Scientist: The target is a HEPN domain-containing protein: MKDEVKNWIDSARYDFETAENLFASGRYIYTVFMCHLSLEKMIKAKIEEITGKAPPRSHDLEYLLSIAGLSPDKEAEIFISEISNLSIVTRYPGDFHRMLKDFSKVRTEFILNKTKEIIEWIKKCLTP

The starting nanobody, numbered sequentially, is: QVKLEESGGGLVQAGGSLRLSCAASGSISNFYAMGWFRQAPGKEREFVADINLSNGSTYYADSVKGRFTIYRDNYKNTVYLQMNSLKPEDTAVYYCNAFNELRLRSYWGQGTQVTVSS

Modelled complex:
Amino acid sequence: MKDEVKNWIDSARYDFETAENLFASGRYIYTVFMCHLSLEKMIKAKIEEITGKAPPRSHDLEYLLSIAGLSPDKEAEIFISEISNLSIVTRYPGDFHRMLKDFSKVRTEFILNKTKEIIEWIKKCLTP
Amino acid sequence: QVKLEESGGGLVQAGGSLRLSCAASGSISNFYAMGWFRQAPGKEREFVADINLSNGSTYYADSVKGRFTIYRDNYKNTVYLQMNSLKPEDTAVYYCNAFNELRLRSYWGQGTQVTVSS
Repeated sequence: MKDEVKNWIDSARYDFETAENLFASGRYIYTVFMCHLSLEKMIKAKIEEITGKAPPRSHDLEYLLSIAGLSPDKEAEIFISEISNLSIVTRYPGDFHRMLKDFSKVRTEFILNKTKEIIEWIKKCLTP
Repeated sequence: QVKLEESGGGLVQAGGSLRLSCAASGSISNFYAMGWFRQAPGKEREFVADINLSNGSTYYADSVKGRFTIYRDNYKNTVYLQMNSLKPEDTAVYYCNAFNELRLRSYWGQGTQVTVSS
């Protein structure tokens, strides 16, 4: 595994652990933000692996998935599409806070768990 | 498309009880949770209670723990909020809410008014 790919993976892991800590502290809007960031970095790890080049600076997970050549199942594809849209909204903090004020523990827990599943799936798609 | 219809609101004396109902019409197969939020005049909408539709786990805002109970009729698309020991600060419009796990977004009812007099 190349150092650049390992750096993306390590950074994604750090971000997901941050999401877990924020969830445990009841900081749900930032839990969701860190989930998105962790997914972005995992997909970028795959892009770096197959291209040998720095990934695009995009935050659009659907776009990044297409470059990575990753084919998640339908449920994961839909989840990634929807959380990518949430990331676009979070670039405008006022909108992000309004949108995520409605997120409860139950709903944030769903996002956290689904994110973990997809991260583990992407890890299996990487060459050991 | 899901439609959410709240009922059970009204005027009650402090210390009294009310039970709110939220009936969902349409398919809820993609819904992870249903719950209640409330909004008092001039205030932001705040979380009250939530129930996981698959495993029945419940979660409450600190301000209502021990006084409110959320539960589901397993044979109906209906969620209830039993509100006991009501206080004037519980006065608000109460909104039913359902969270779609595919869209990662909430669907809202029209709300039901709860007024607690001192």

Colleague: Structures and binding effects here are model predictions, so experiments might show something different.

Scientist: The binder's S106, in CDR3, hydrogen-bonds to target R107. Could S106D give a tighter hold?

Colleague: No, the predicted hold is looser, with no reliable pose. Aspartate normally complements arginine, so the contacts don't explain this.

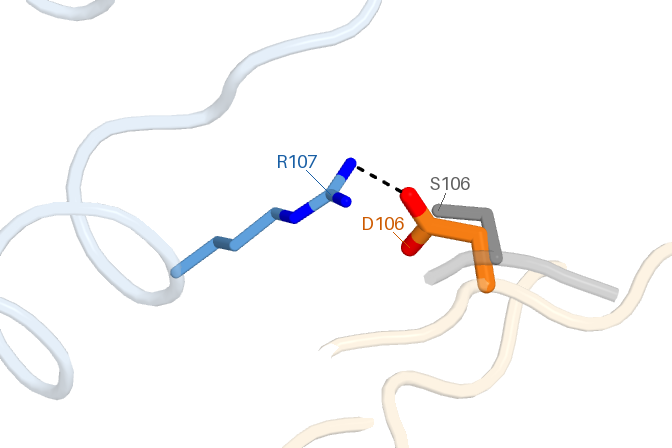
S106D beside target R107, with the old side chain gray, the new one orange and target residues blue. Each close-up shows one of several predicted models, with close polar atoms joined by dashes; some don't hold up in repeat predictions, and the text doesn't count them.

Scientist: CDR3's L102 rests against target I78. Is L102I a tighter or looser binder?

Colleague: Neither; predicted affinity is about the same, and leucine stays. Isoleucine only grazes target I78 and E82, suggesting that leucine's exact fit matters little.

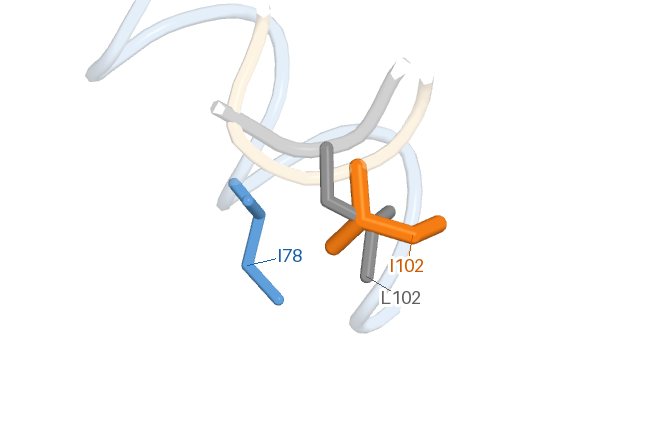
L102I with target I78.

Scientist: In CDR1, Y32 lies against target V106 and F110. In CDR3, A98 brushes target R107, and F99 packs against target F103 and R107. Which way do Y32S, A98E and F99E together push binding?

Colleague: Downward, in the prediction, and the pose becomes uncertain. Losing two rings and adding charge near hydrophobic residues may be costly, but no single substitution can be blamed.

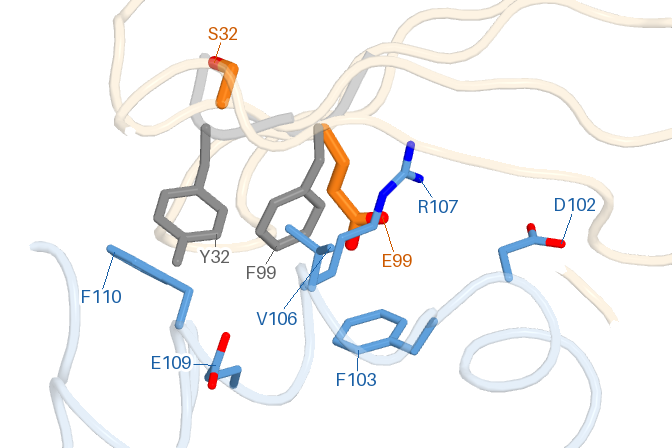
F99E and Y32S overlaid on the earlier pose, near target F103, V106, R107 and F110.

Scientist: CDR1's G35 grazes target R107. CDR2's D50 forms a salt bridge with that arginine, hydrogen-bonds to target S104 and touches target V106, while binder Y59 meets target K105. Does combining G35R, D50M and Y59V favour binding?

Colleague: It is predicted to disfavour it, with no dependable pose. Removing an acid and adding a bulky positive residue near target R107 could both hurt.

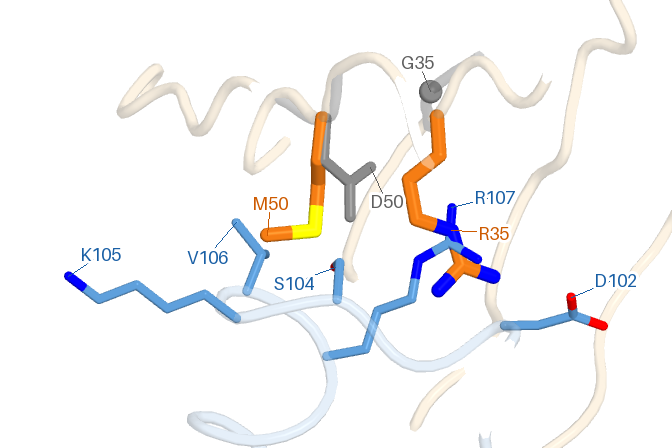
D50M and G35R overlaid on the earlier pose, near target S104, V106 and R107.

Scientist: Take D50N alone, at that same salt bridge. Gain, loss or neutral?

Colleague: A predicted loss, without a settled pose. Asparagine keeps the size and can still hydrogen-bond, so the charge probably matters in this design.

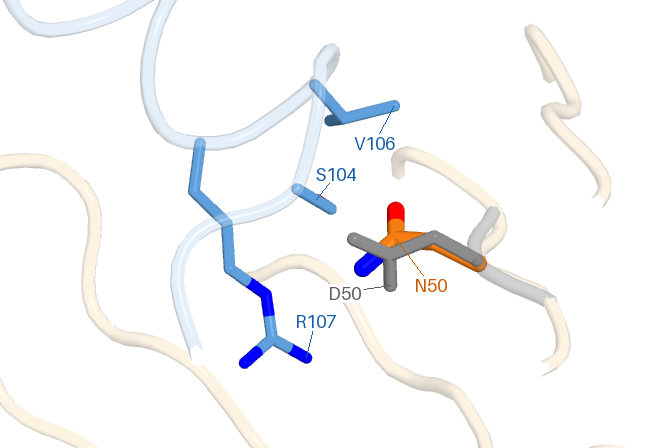
D50N overlaid on the earlier pose, with target S104, V106 and R107.

Scientist: Could D50P, replacing the same partner of target S104 and R107, tighten the hold?

Colleague: No, the modelled hold loosens and the placement is unreliable. Proline also lacks the charge, and it may distort the strand. The starting sequence remains the working design.

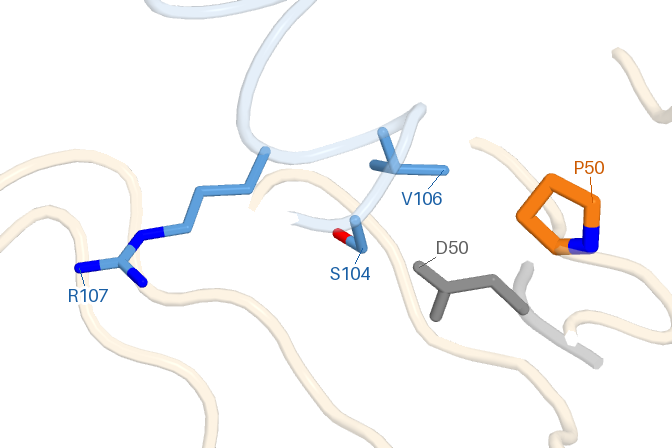
D50P with target S104, V106 and R107.

Scientist: Back to binder F99, against target F103 and R107. Is F99W tighter or looser?

Colleague: Tighter, as predicted, and it becomes the working design. Tryptophan packs against target R107, F110 and I111 and hydrogen-bonds to the backbone of target D102. Its larger ring probably fills the site better, while offering a hydrogen-bond donor that phenylalanine lacks.

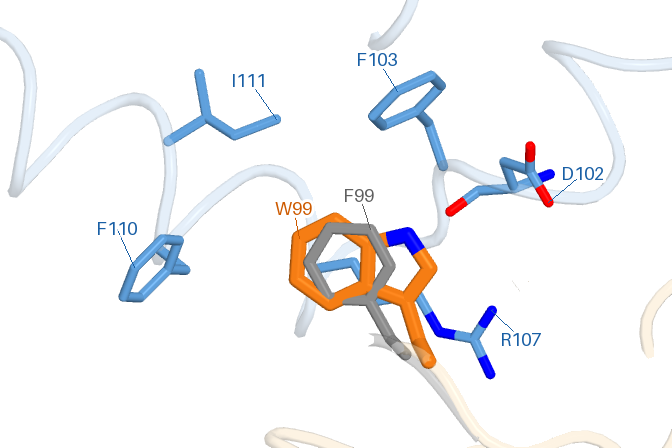
F99W among target D102, F103, R107, F110 and I111.

Scientist: With W99 making those contacts, binder Y32 still covers target V106 and F110, and binder S106 hydrogen-bonds to target D102 and R107. Where do Y32D, W99F and S106N send binding?

Colleague: Sharply downward in the prediction, with no trustworthy pose. This undoes the tryptophan's benefit, and the other substitutions may add to the cost.

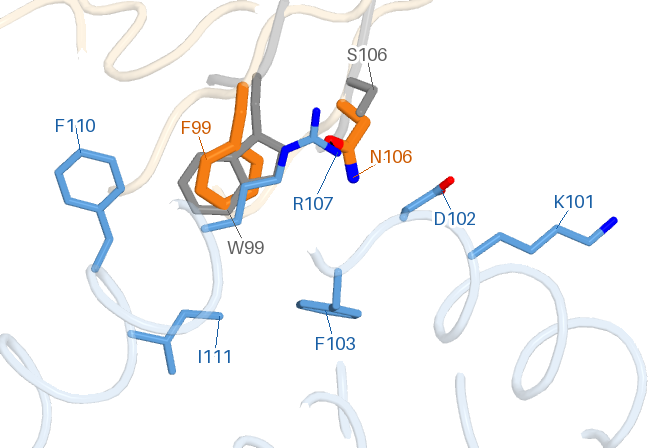
W99F and S106N near target D102, F103, R107 and F110.

Scientist: In CDR3, N97 hydrogen-bonds to target R107, L102 now just brushes target I78 and E82, and L104 nestles among target F79, E82, I83, L86 and I111. Do N97G, L102P and L104M favour binding?

Colleague: They strongly disfavour predicted binding, leaving the pose unresolved. Glycine and proline could reshape the loop, and methionine may fit the hydrophobic patch less well, but their effects can't be separated.

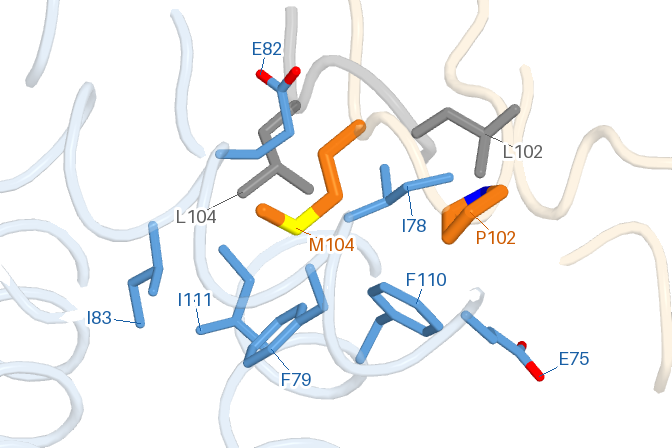
L104M and L102P near target I78, F79, E82 and I83.

Scientist: Binder I51 in CDR2 and R105 in CDR3 have no lasting target contacts, while S106 bonds to target D102 and R107. How would you label I51V, R105V and S106D together?

Colleague: A large predicted loss, with no convincing pose. Aspartate might be repelled by target D102, though the valines could also affect the binder's own shape.

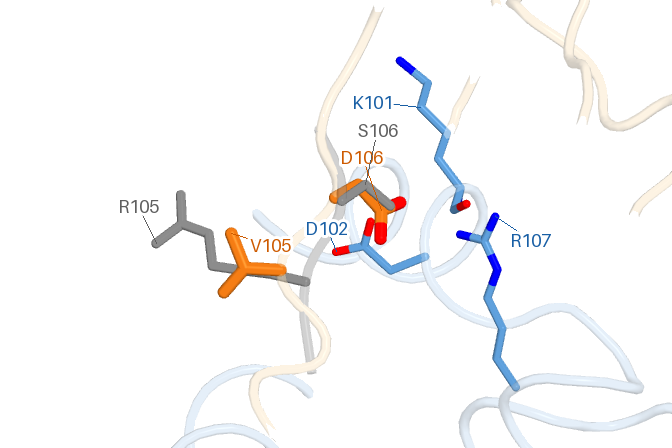
S106D and R105V overlaid on the earlier pose, near target K101, D102 and R107.

Scientist: CDR3's E101 leans on target F110. Could E101S give a tighter hold?

Colleague: Yes, the predicted hold is tighter, and the working design takes it on. Serine still touches target F110, while binder L102 gains contact with target E75 and binder R103 with target I78. A small, neutral residue may let the loop settle against this acid-bearing helix.

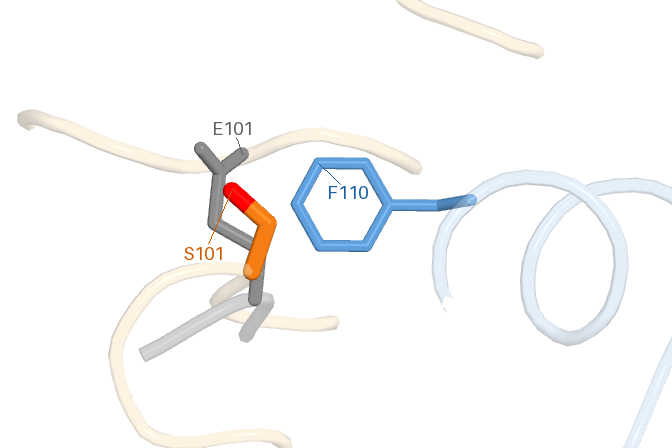
E101S against target F110.

Scientist: Binder Y32 still packs against target V106 and F110. Is Y32S alone tighter or looser?

Colleague: Much looser, by prediction, so it isn't kept. Serine loses target V106 and scarcely reaches F110. In this design, apparently nothing makes up for the missing ring.

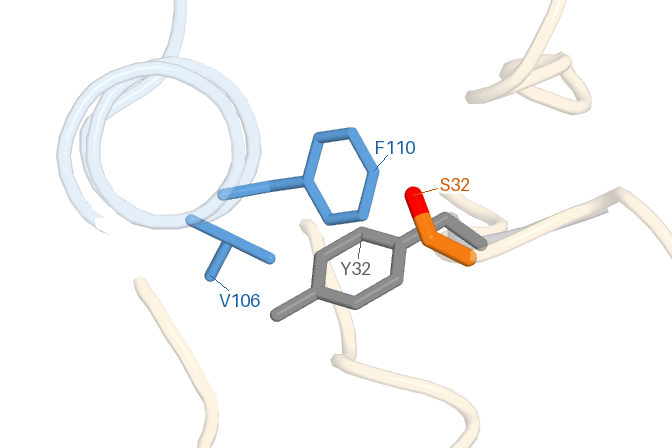
Y32S with target V106 and F110.

Scientist: Besides that tyrosine, CDR2's N52 touches target V106, and binder S101 touches target F110. Which way do Y32F, N52D and S101L push binding?

Colleague: Steeply downward in the model, and no pose is reliable. A charge beside valine, crowding by leucine or loss of the tyrosine hydroxyl could each contribute.

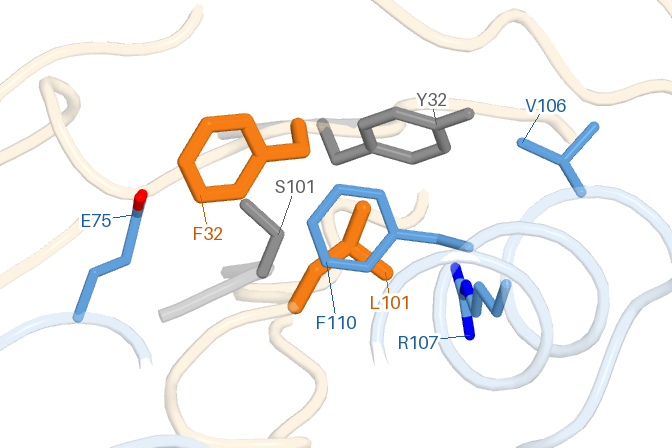
Y32F and S101L near target V106, R107 and F110.

Scientist: Binder Y32 contacts target V106 and F110, L102 contacts target E75 and I78, and S106 hydrogen-bonds to target R107. Do Y32S, L102T and S106D together favour binding?

Colleague: They strongly favour predicted binding, and all three enter the working design. Binder T102 keeps leucine's contacts and adds hydrogen bonds to target E75 and K114. Binder D106 forms a salt bridge with target R107, and S32 packs against target F110.

Elsewhere in the binder, N52 moves from target V106 to F110 and Y59 gains target S104, while D50 and R103 lose their salt bridges to target R107 and E82. Y32S and S106D each hurt alone in earlier designs, so the gain may come from a shifted fit that accommodates them. Threonine's hydroxyl suits its charged neighbours, but no design isolates its contribution.

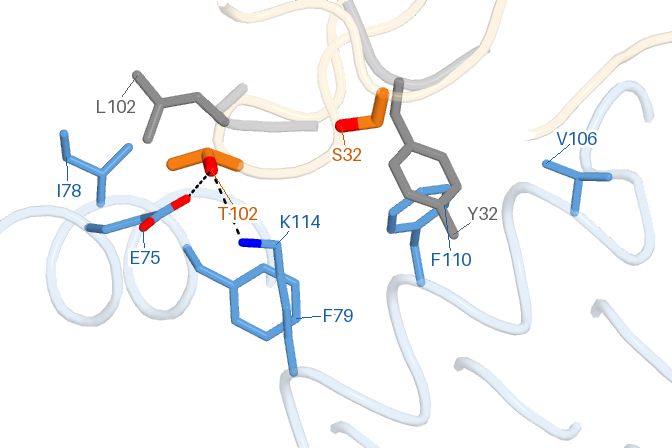
L102T and Y32S near target E75, I78, F110 and K114.

Scientist: Binder S32 now sits against target F110. Is S32F a gain, a loss or neutral?

Colleague: A large predicted loss, so serine stays. Phenylalanine reaches both target V106 and F110, but binder N52 loses target F110, and binder T102 loses its hydrogen bond and packing with target E75. The ring probably obstructs the shifted fit, so the preferred size here seems to depend on the rest of the binder.

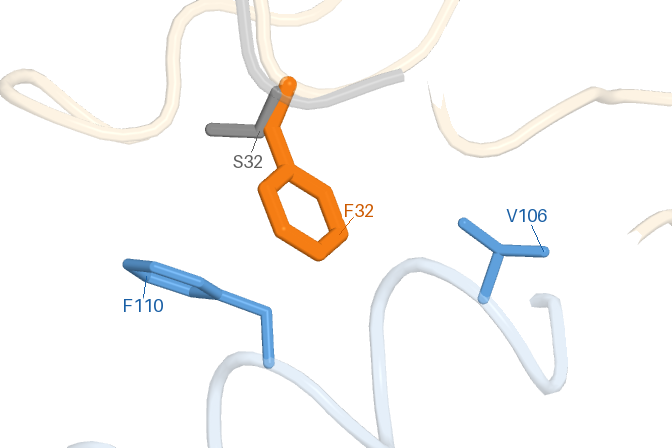
S32F with target V106 and F110.

Scientist: Binder R105 has no persistent target contact. Could R105E tighten the hold?

Colleague: No, the predicted hold stays similar, and arginine is retained. Glutamate finds no steady partner either, which probably explains why reversing the charge matters little. Framework F37 loses its contact with target D102 without evident cost.

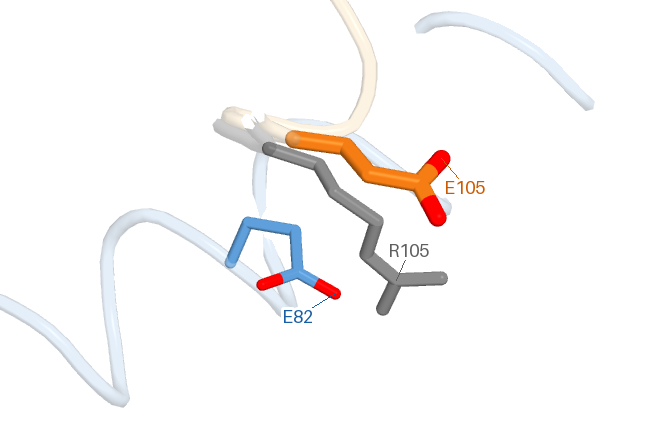
R105E with target E82.

Scientist: Which design is best overall?

Colleague: The one carrying Y32S, F99W, E101S, L102T and S106D, with a confidently modelled interface and far better predicted binding than the start: QVKLEESGGGLVQAGGSLRLSCAASGSISNFSAMGWFRQAPGKEREFVADINLSNGSTYYADSVKGRFTIYRDNYKNTVYLQMNSLKPEDTAVYYCNAWNSTRLRDYWGQGTQVTVSS

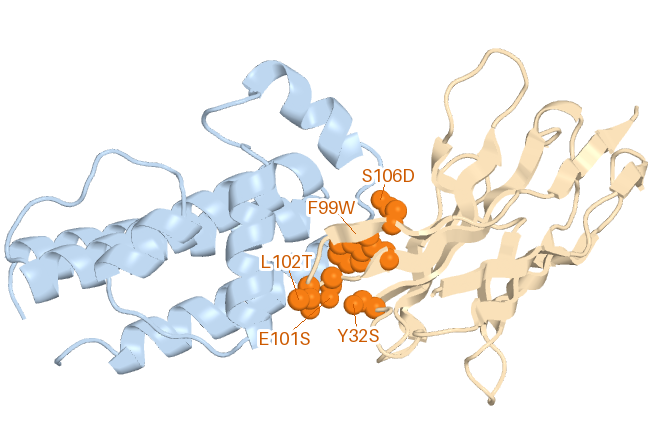
The final complex, with the target pale blue, the binder pale orange and side chains that differ from the start as orange spheres.

Scientist: So what does this target want from a binder?

Colleague: The predictions favour a large aromatic at binder position 99, where tryptophan packs against target F103, R107, F110 and I111. Leucine at binder 104 covers the hydrophobic patch around target F79, I83 and L86, though it is never varied alone. Target R107 is met by polar and acidic partners, finally binder N97 and D106. Binder D50 keeps its hydrogen bond to target S104, and every replacement tried, all while it still bridges to R107, lowers predicted binding.

Small polar residues suit the final design: serine at binder 101 beside target F110, threonine at 102 reaching target E75 and K114, and serine at 32. Binder 105 tolerates either charge. The predictions argue against glutamate at 101, a bulky ring at 32 once the fit has shifted, and assuming that Y32S or S106D will help without the accompanying substitutions.